The surface this binder covers is a mostly helical patch, where hydrophobic side chains lie among polar and charged ones. It belongs to the 4Fe-4S-binding domain of NfuA, an iron-sulfur cluster biogenesis protein from Synergistales, and the binder is a nanobody. Every structure and every effect on binding described here comes from a prediction model, with nothing measured in a lab.

Target: MNVMDSVNQLVESRIRPALQSHGGDIAVVSFDEDTGVLSASLQGACGTCPFAQETLRMQVEAVLKEQIPQVLSVVRV

Starting nanobody: DVQLVESGGGLVQAGGSLRVSCAASGRIDSNYSMGWFRQAPGKEREFVAAILWGIGITYYADSVKGRFTISRDSAKNTVYLQMNSLKPEDTAVYYCAARDLRLGGRYYEESAYAYWGQGTQVTVSS

Folding the sequences together gives this model.
């Protein structure tokens, strides 16, 4: 299973349901194998609030890094 | 600063259930992960469970999976650990801890947690 398959499986099984329970969502955009950077679009209950989006990003990043060693950071796009 | 106070410990027979609580003073927010650790006499403190405060994703030590459930109530600024099917080897002091996600670390590492409660004793009799 390649990195993007692992990311999509974790997102669909754990991350997206957690976000959707709070009125949010996530879309995985791309993964840069050279840098370990995953690009994702995040929607939260406070979608226009920059601080809320960054705390959401941090939590998503923590989940992905703990399960997928190739993911080194997550950036919002 | 965050101060954490555990409660709800006690004596319970094997096979029984107990819920411990951890009340936080000061506001816990989506920057934090909360955890429970435990320490039996003569042993090192070990990870039990953790929860991401914001999105609610949980983690468990293998030894407690299926028996323990961590949850939180953000309105009460409180995290809970529901312990079912208790065994004598679950006997320990249970500690609540808070990890600031901005500082990194792993959910199972004691060193990642900056704030700790005083602990609450759970004793499971055979």
């Amino acid at each position: 299973m390649n990195v993007m398959d692992s990311v999509n499986q974790l997102v669909e099984s754990r991350i997206r349901p957690a976000l959707q329970s709070h009125g949010g969502d996530i879309a995985v955009v791309s993964f840069d194998e050279d840098t370990g950077v995953l690009s994702a679009s995040l929607q939260g209950a406070c979608g226009t609030c920059p601080f809320a989006q960054e705390t959401l990003r941090m939590q998503v990043e923590a989940v992905l890094k703990e399960q997928i060693p190739q993911v080194l950071s997550v950036v919002r796009v | 600063d965050v101060q954490l106070v555990e409660s709800g410990g006690g004596l319970v027979q094997a096979g029984g259930s107990l819920r411990v609580s951890c009340a936080a003073s000061g506001r816990i927010d989506s920057n934090y992960s909360m955890g429970w650790f435990r320490q039996a006499p003569g042993k090192e403190r070990e990870f039990v469970a953790a929860i991401l405060w914001g999105i609610g994703i949980t983690y468990y030590a293998d030894s407690v999976k299926g028996r323990f459930t961590i949850s939180r109530d953000s309105a009460k600024n409180t995290v809970y650990l529901q312990m079912n099917s208790l065994k004598p080897e679950d006997t320990a002091v249970y500690y609540c801890a808070a990890r600031d996600l901005r500082l990194g670390g792993r959910y199972y590492e004691e060193s990642a947690y900056a704030y700790w409660g005083q602990g609450t004793q759970v004793t499971v009799s055979s």

Numbering runs sequentially along each chain, with no antibody scheme. At the start, the nanobody's CDR1 and CDR2 loops hydrogen-bond to target Gln59, and CDR3 reaches target Met58, Lys65 and Glu66. Each candidate mutates the baseline, the best design so far, and is compared with it.

Q: What does S30L/R106K do?

A: The score is about level, so the baseline stays. In CDR1, Leu30 keeps serine's backbone hydrogen bond to target Gln59 and adds packing on Thr55. In CDR3, Lys106 holds the target's Lys65 backbone as arginine did and also leans on Glu66. The extra contacts bring no net benefit.

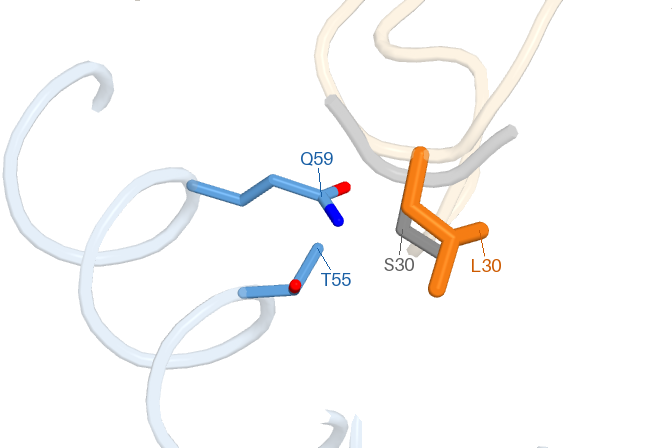
S30L beside target Thr55 and Gln59, with the old side chain in gray, the new one in orange and target residues in blue. Here and below, any dashes link polar atoms that lie close in one sampled model; the text goes by what most predictions agree on, which may be fewer bonds.

Q: How does L52Q/Y107R compare?

A: It ties, roughly, and is not kept. Gln52 in CDR2 replaces leucine's packing on target Gln59 with hydrogen bonds, while Arg107 adds a salt bridge to the target Glu66 that tyrosine rested against. The new polar bonds may only repay the cost of shedding water.

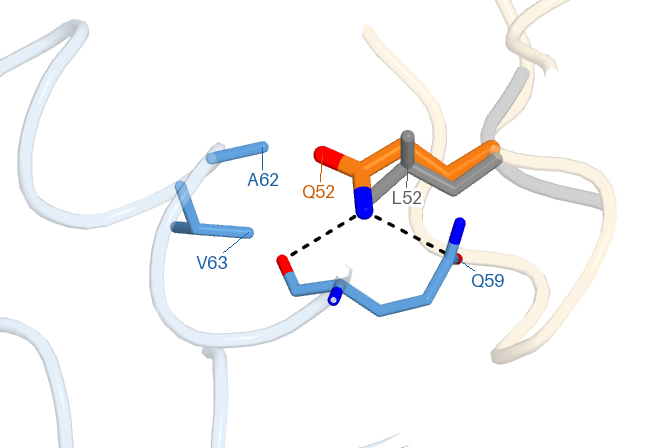
L52Q with target Gln59, Ala62 and Val63.

Q: What about S30P alone?

A: It is superior by the score and becomes the baseline. Pro30 retains the backbone bond to target Gln59 and gains contact with Phe51. Proline's ring suits an aromatic neighbor and restricts the backbone, so packing, a steadier CDR1 or both could be responsible.

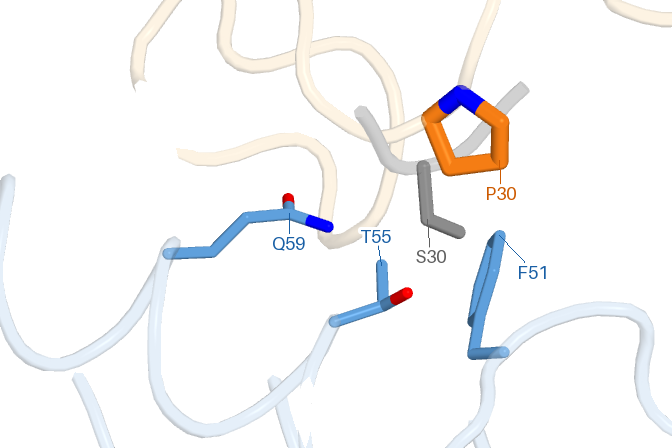
S30P with target Phe51, Thr55 and Gln59.

Q: What happens with G54R/Y59I?

A: The result is far inferior by the score. Gly54 had bonded to target Gln59 through its backbone, and the nanobody's Tyr59 had grazed target Arg14, Val63, Glu66 and Gln67. With both CDR2 residues replaced, the model cannot place the binder reliably. Arginine may crowd the glycine's spot, but either mutation could be responsible.

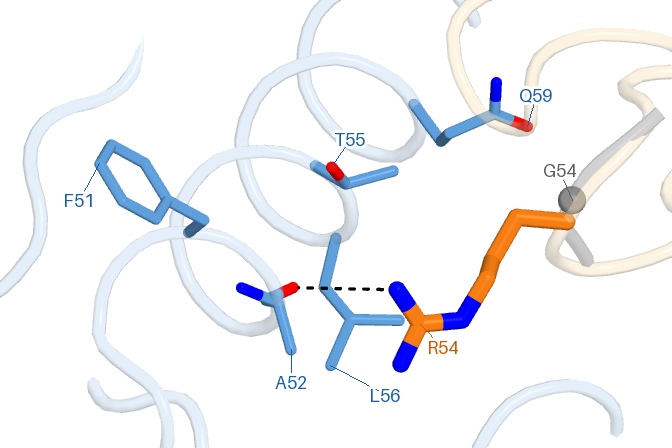
G54R with target Phe51, Thr55, Leu56 and Gln59.

Q: And P30Y/G54N?

A: This one is inferior, and its pose is again uncertain. The baseline has Pro30 against target Phe51, with both Pro30 and Gly54 bonding to Gln59. Replacing proline and glycine together may reshape the two loops that make those contacts.

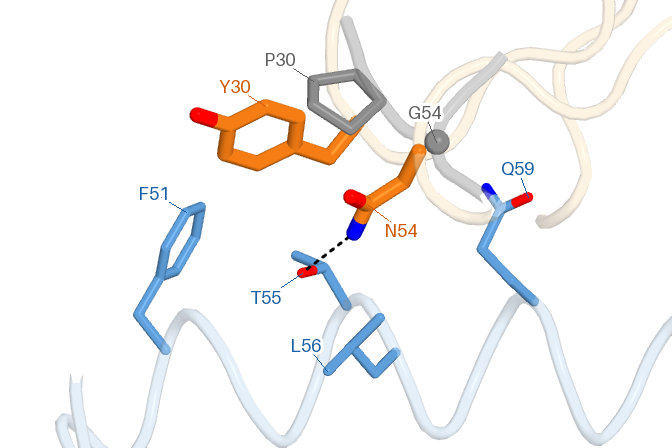
P30Y/G54N with target Phe51, Thr55, Leu56 and Gln59.

Q: What comes of I55L?

A: The score hardly moves, and the binder keeps Ile55. Leucine preserves the backbone bond and packing at target Gln59 and also reaches Ala18, Leu19 and Leu56. However, the nanobody's Ile57 loses target Ile15, which may offset that hydrophobic gain.

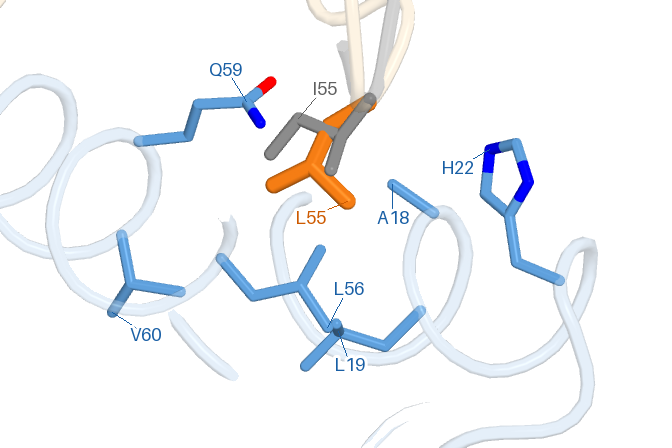
I55L among target Ala18, Leu19, Leu56 and Gln59.

Q: How does Y59P/L101V fare?

A: By the score it is far inferior, with no trustworthy pose. Before, the nanobody's Tyr59 skimmed the target and Leu101 in CDR3 lay against target Gln59 and Ala62. Valine shortens that reach, while proline removes an aromatic ring and a backbone hydrogen-bond donor. The two effects cannot be separated here.

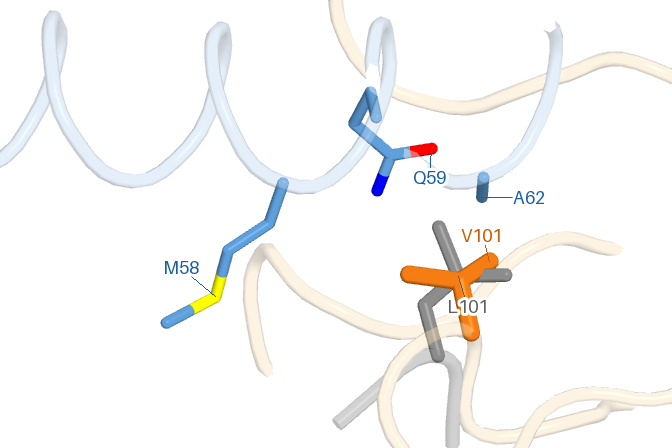
L101V near target Met58, Gln59 and Ala62.

Q: What does L52F do by itself?

A: It proves inferior by the score. In this baseline Leu52 only brushes target Gln59 and Val63. Phenylalanine presses on Ala62 and Val63, and the nanobody's Ile55 gains target Ala18 and Leu19. The added contacts do not explain the decline, though the ring may be too bulky.

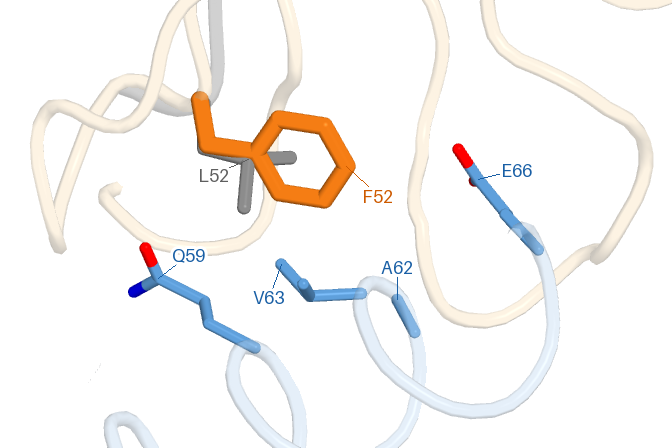
L52F with target Gln59, Ala62 and Val63.

Q: Where does P30S/G54K land?

A: Below the baseline, inferior by the score. Ser30 keeps the bond to target Gln59 but touches Thr55 in place of Phe51, undoing the earlier successful mutation. Lys54 lies across target Thr55, Leu56 and Gln59, while the nanobody's residues 54 and 55 both lose their backbone bonds to Gln59. Either mutation could contribute.

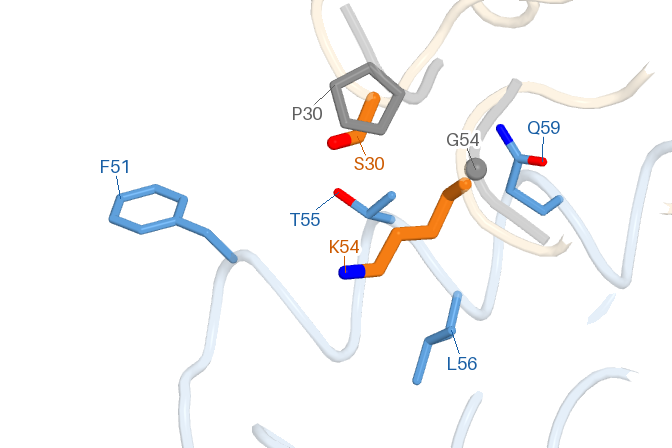
G54K/P30S with target Phe51, Thr55, Leu56 and Gln59.

Q: What is the effect of Y59L/R106N?

A: The candidate is far inferior and finds no dependable pose. Asparagine is shorter than Arg106, which bonds to the target's Glu66 backbone in this baseline, and lacks its charge. Leucine is another nonaromatic replacement for the nanobody's lightly touching Tyr59, so the ring may matter, although it has never been changed alone.

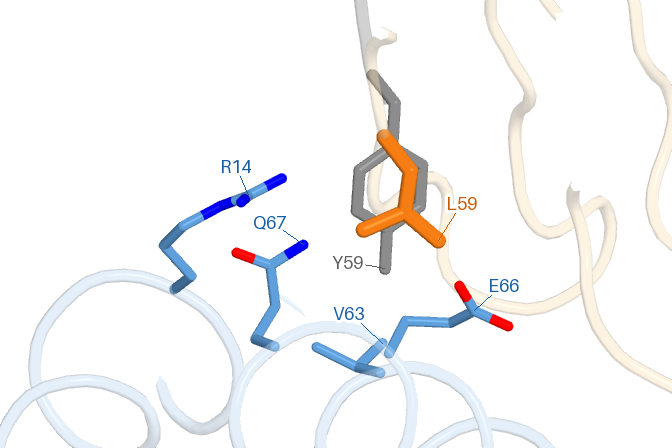
Y59L with target Arg14, Val63, Glu66 and Gln67.

Q: How does R106K/Y107H turn out?

A: Superior by the score, so both mutations carry forward. Lys106 keeps the bond to the target's Glu66 backbone and adds packing on that residue. His107 retains tyrosine's contacts there and makes a further hydrogen bond, a natural pairing of imidazole with an acid. Elsewhere, the nanobody's Ile55 gains target Ala18 and Leu19. A closer hold on Glu66 plausibly helps.

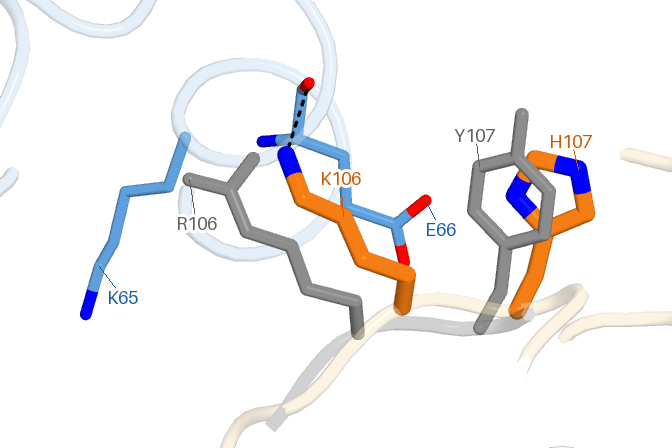
Y107H/R106K beside target Lys65 and Glu66.

Q: What about I55T/H107R?

A: The score marks it far inferior, and the model settles on no clear pose. The nanobody's Ile55 had covered target Ala18, Leu19 and Gln59, a partly greasy spot that the smaller, polar threonine should suit less well. Arginine also replaces the histidine bonded to target Glu66, so the cause is unresolved.

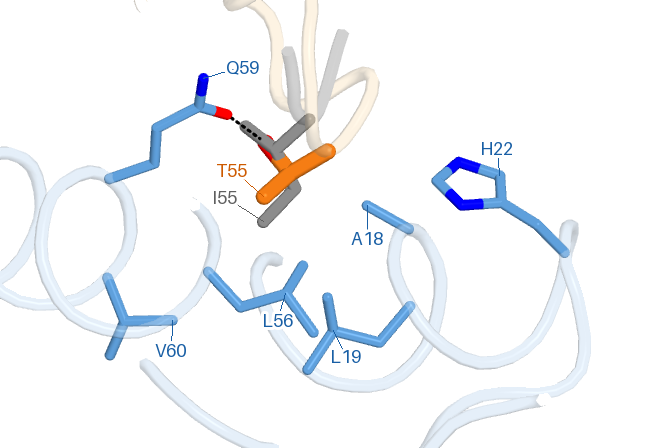
I55T among target Ala18, Leu19, His22 and Gln59.

Q: What does I55L/Y59W yield?

A: A design that is superior by the score, and a new baseline. The nanobody's Leu55 trades target Ala18 for Leu56 while staying on Leu19 and Gln59. Its Trp59, like the tyrosine, makes only glancing contact. Binder Asn31 gains a bond to the target's Gln59 backbone as Pro30 and Gly54 lose their bonds to that residue. I55L was neutral on an earlier baseline, which hints at tryptophan or the combination, but the contacts give no clear reason.

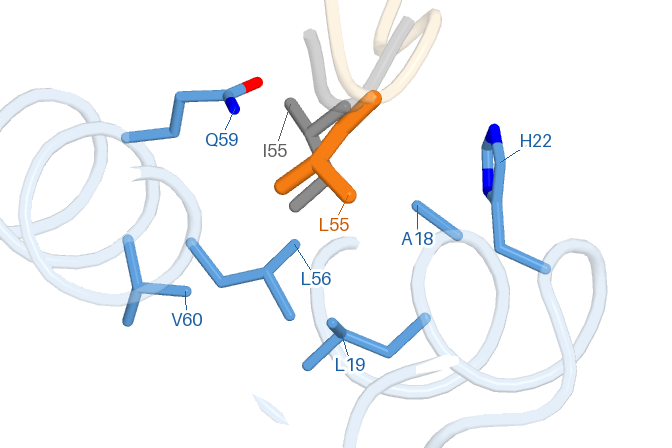
I55L with target Ala18, Leu19, Leu56 and Gln59.

Q: How does P30D/L101F do?

A: It is essentially even and is set aside. Asp30 touches target Thr55 just as proline does. Phe101 extends leucine's contact with target Ala62 to Met58 and Gln59, while the nanobody's Asn31 loses its hydrogen bond. Covering more surface brings no net gain here.

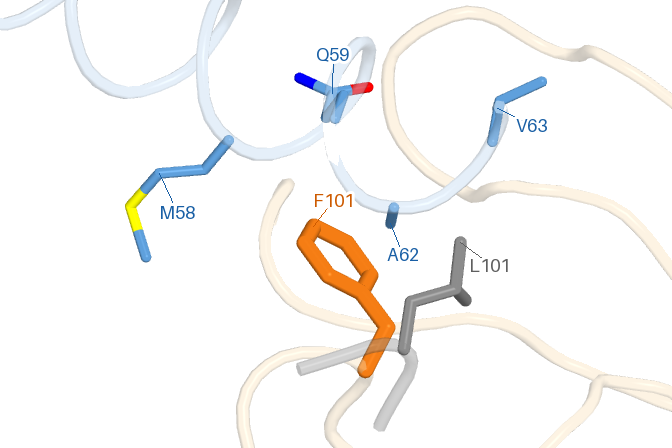
L101F with target Met58, Gln59 and Ala62.

Q: What follows from G54N/K106R?

A: A far inferior score. Where glycine made only faint contact, Asn54 bonds to target His22 through its backbone and rests on Gln59. Arg106 matches lysine's contacts with target Glu66, but the nanobody's Pro30, Asn31 and Leu52 each lose a contact. Since arginine served at 106 in earlier baselines, suspicion leans toward position 54, where glycine may permit a loop shape that other residues strain.

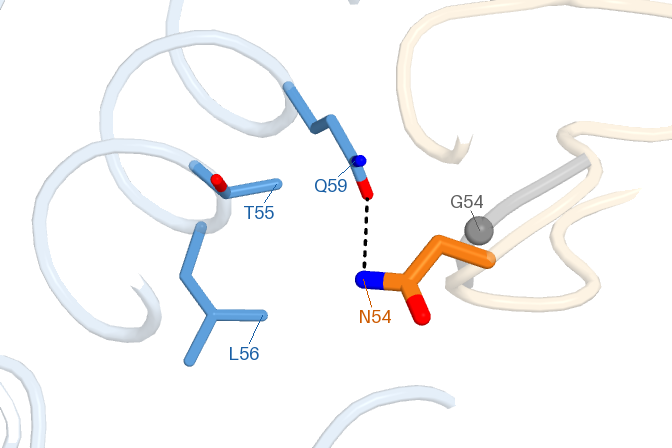
G54N near target Thr55, Leu56 and Gln59.

Q: What about the triple mutation P30M/N31M/R99A?

A: It comes out far inferior by the score. Met30 adds target Gln59 to proline's contact with Thr55. Met31 packs on target Met58 and Gln59 but lacks asparagine's hydrogen bond. In CDR3, Ala99 gives up arginine's salt bridge to target Glu66 and makes no lasting contact. That lost charge pair is a likely cost, though it is not isolated.

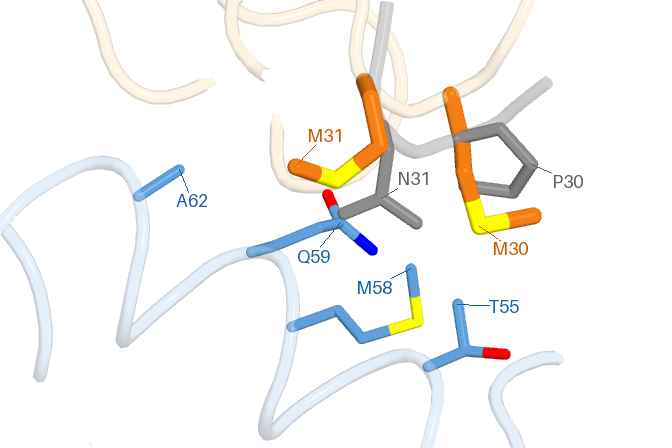
N31M/P30M with target Thr55, Met58, Gln59 and Ala62.

Q: How does I57L/W59F compare?

A: The score rates it inferior. In CDR2, Ile57 sat on target Ile15 and Ala18, whereas leucine shifts to Arg14 and Val63. The nanobody's Phe59 stays at the margin, as tryptophan did. Isoleucine's branching may fit that helix better, or the smaller ring may give less support.

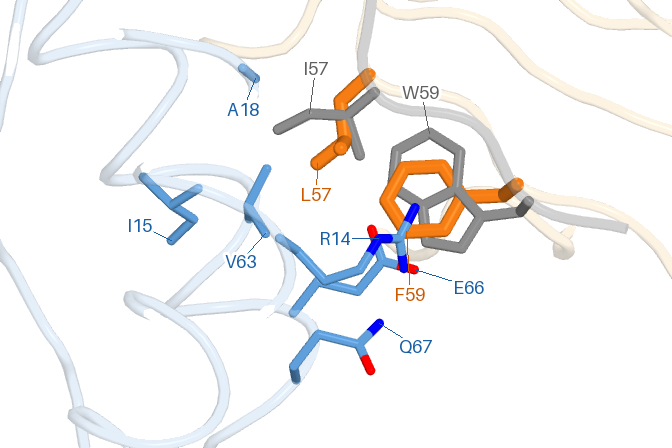
I57L/W59F with target Arg14, Ile15, Ala18 and Val63.

Q: What happens with G54D/L55F/K106Q?

A: It is far inferior by the score. Asp54 turns glycine's faint contacts into hydrogen bonds with target His22 and Gln59, and the nanobody's Phe55 adds target Ala18 and Val60 to leucine's partners. Gln106 still touches target Glu66 but loses lysine's backbone bond and positive charge. A buried acid, crowding or a weaker hold on Glu66 could each outweigh the additions.

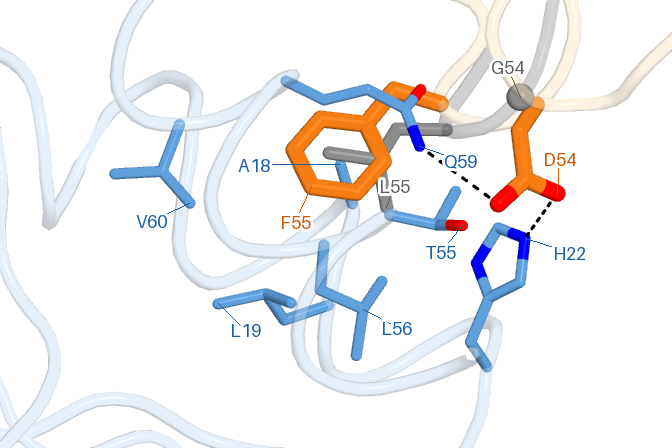
L55F/G54D among target Ala18, Leu19, His22, Gln59 and Val60.

Q: And T58V/L101V/S111G?

A: This candidate is superior by the score, and all three mutations are kept. The nanobody's Val58 preserves threonine's backbone bond to target Arg14, Val101 stays on target Ala62, and position 111 has no steady contact before or after. The gains appear elsewhere: binder Gly54 bonds to target His22, Ile57 regains Arg14 and Trp59 packs on Val63, though Asn31 loses its bond. CDR2 may sit better, but no single mutation can take the credit. Valine's presence here also suggests that Y59P was the larger problem in Y59P/L101V.

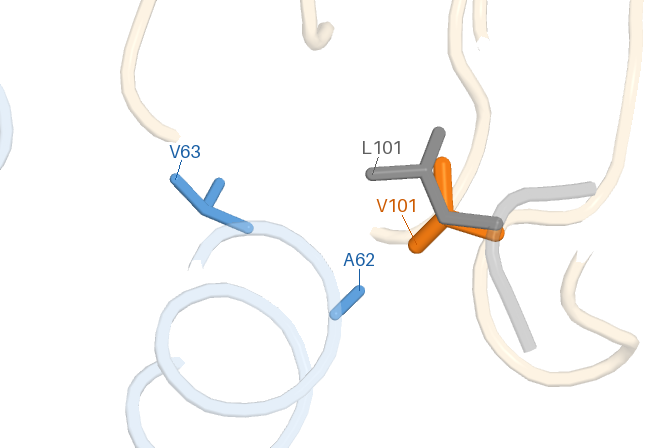
L101V beside target Ala62 and Val63.

That design is the best overall. It carries S30P/I55L/T58V/Y59W/L101V/R106K/Y107H/S111G, is far superior to the start by the score, and has a confidently predicted interface.

Final nanobody: DVQLVESGGGLVQAGGSLRVSCAASGRIDPNYSMGWFRQAPGKEREFVAAILWGLGIVWYADSVKGRFTISRDSAKNTVYLQMNSLKPEDTAVYYCAARDVRLGGKHYEEGAYAYWGQGTQVTVSS

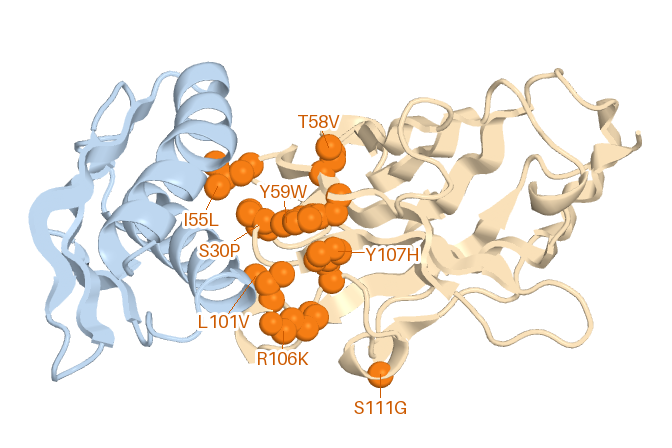
The final complex, with the target in pale blue, the nanobody in pale orange and side chains that differ from the start as orange spheres.

So what does this target want? The predictions favor a hydrophobic CDR2 laid against its helices. Binder Leu55 covers target Ala18, Leu19, Leu56 and Gln59, Ile57 covers Arg14, Ile15 and Ala18, and Leu52 rests on Gln59. Backbone hydrogen bonds to target Arg14, His22 and Gln59 hold the loop in place. Binder position 54 does best as glycine and 59 as a large aromatic, although the evidence for both comes from combined mutations.

At target Glu66, the predictions favor positive and hydrogen-bonding partners: Arg99 for the salt bridge, with Lys106 and His107 alongside. Proline at binder position 30, ending up against target Thr55, is the only mutation to win alone. A modest hydrophobic residue at 101 is enough for target Ala62, while Arg102 lies on Met58.

The designs predicted to fare poorly include those with a side chain at binder position 54, a nonaromatic residue at 59, phenylalanine at 52, threonine at 55, or no positive charge at 99 or 106. Extra contacts alone are a weak guide, and the model appears to favor side chains that fit while leaving the loops well seated.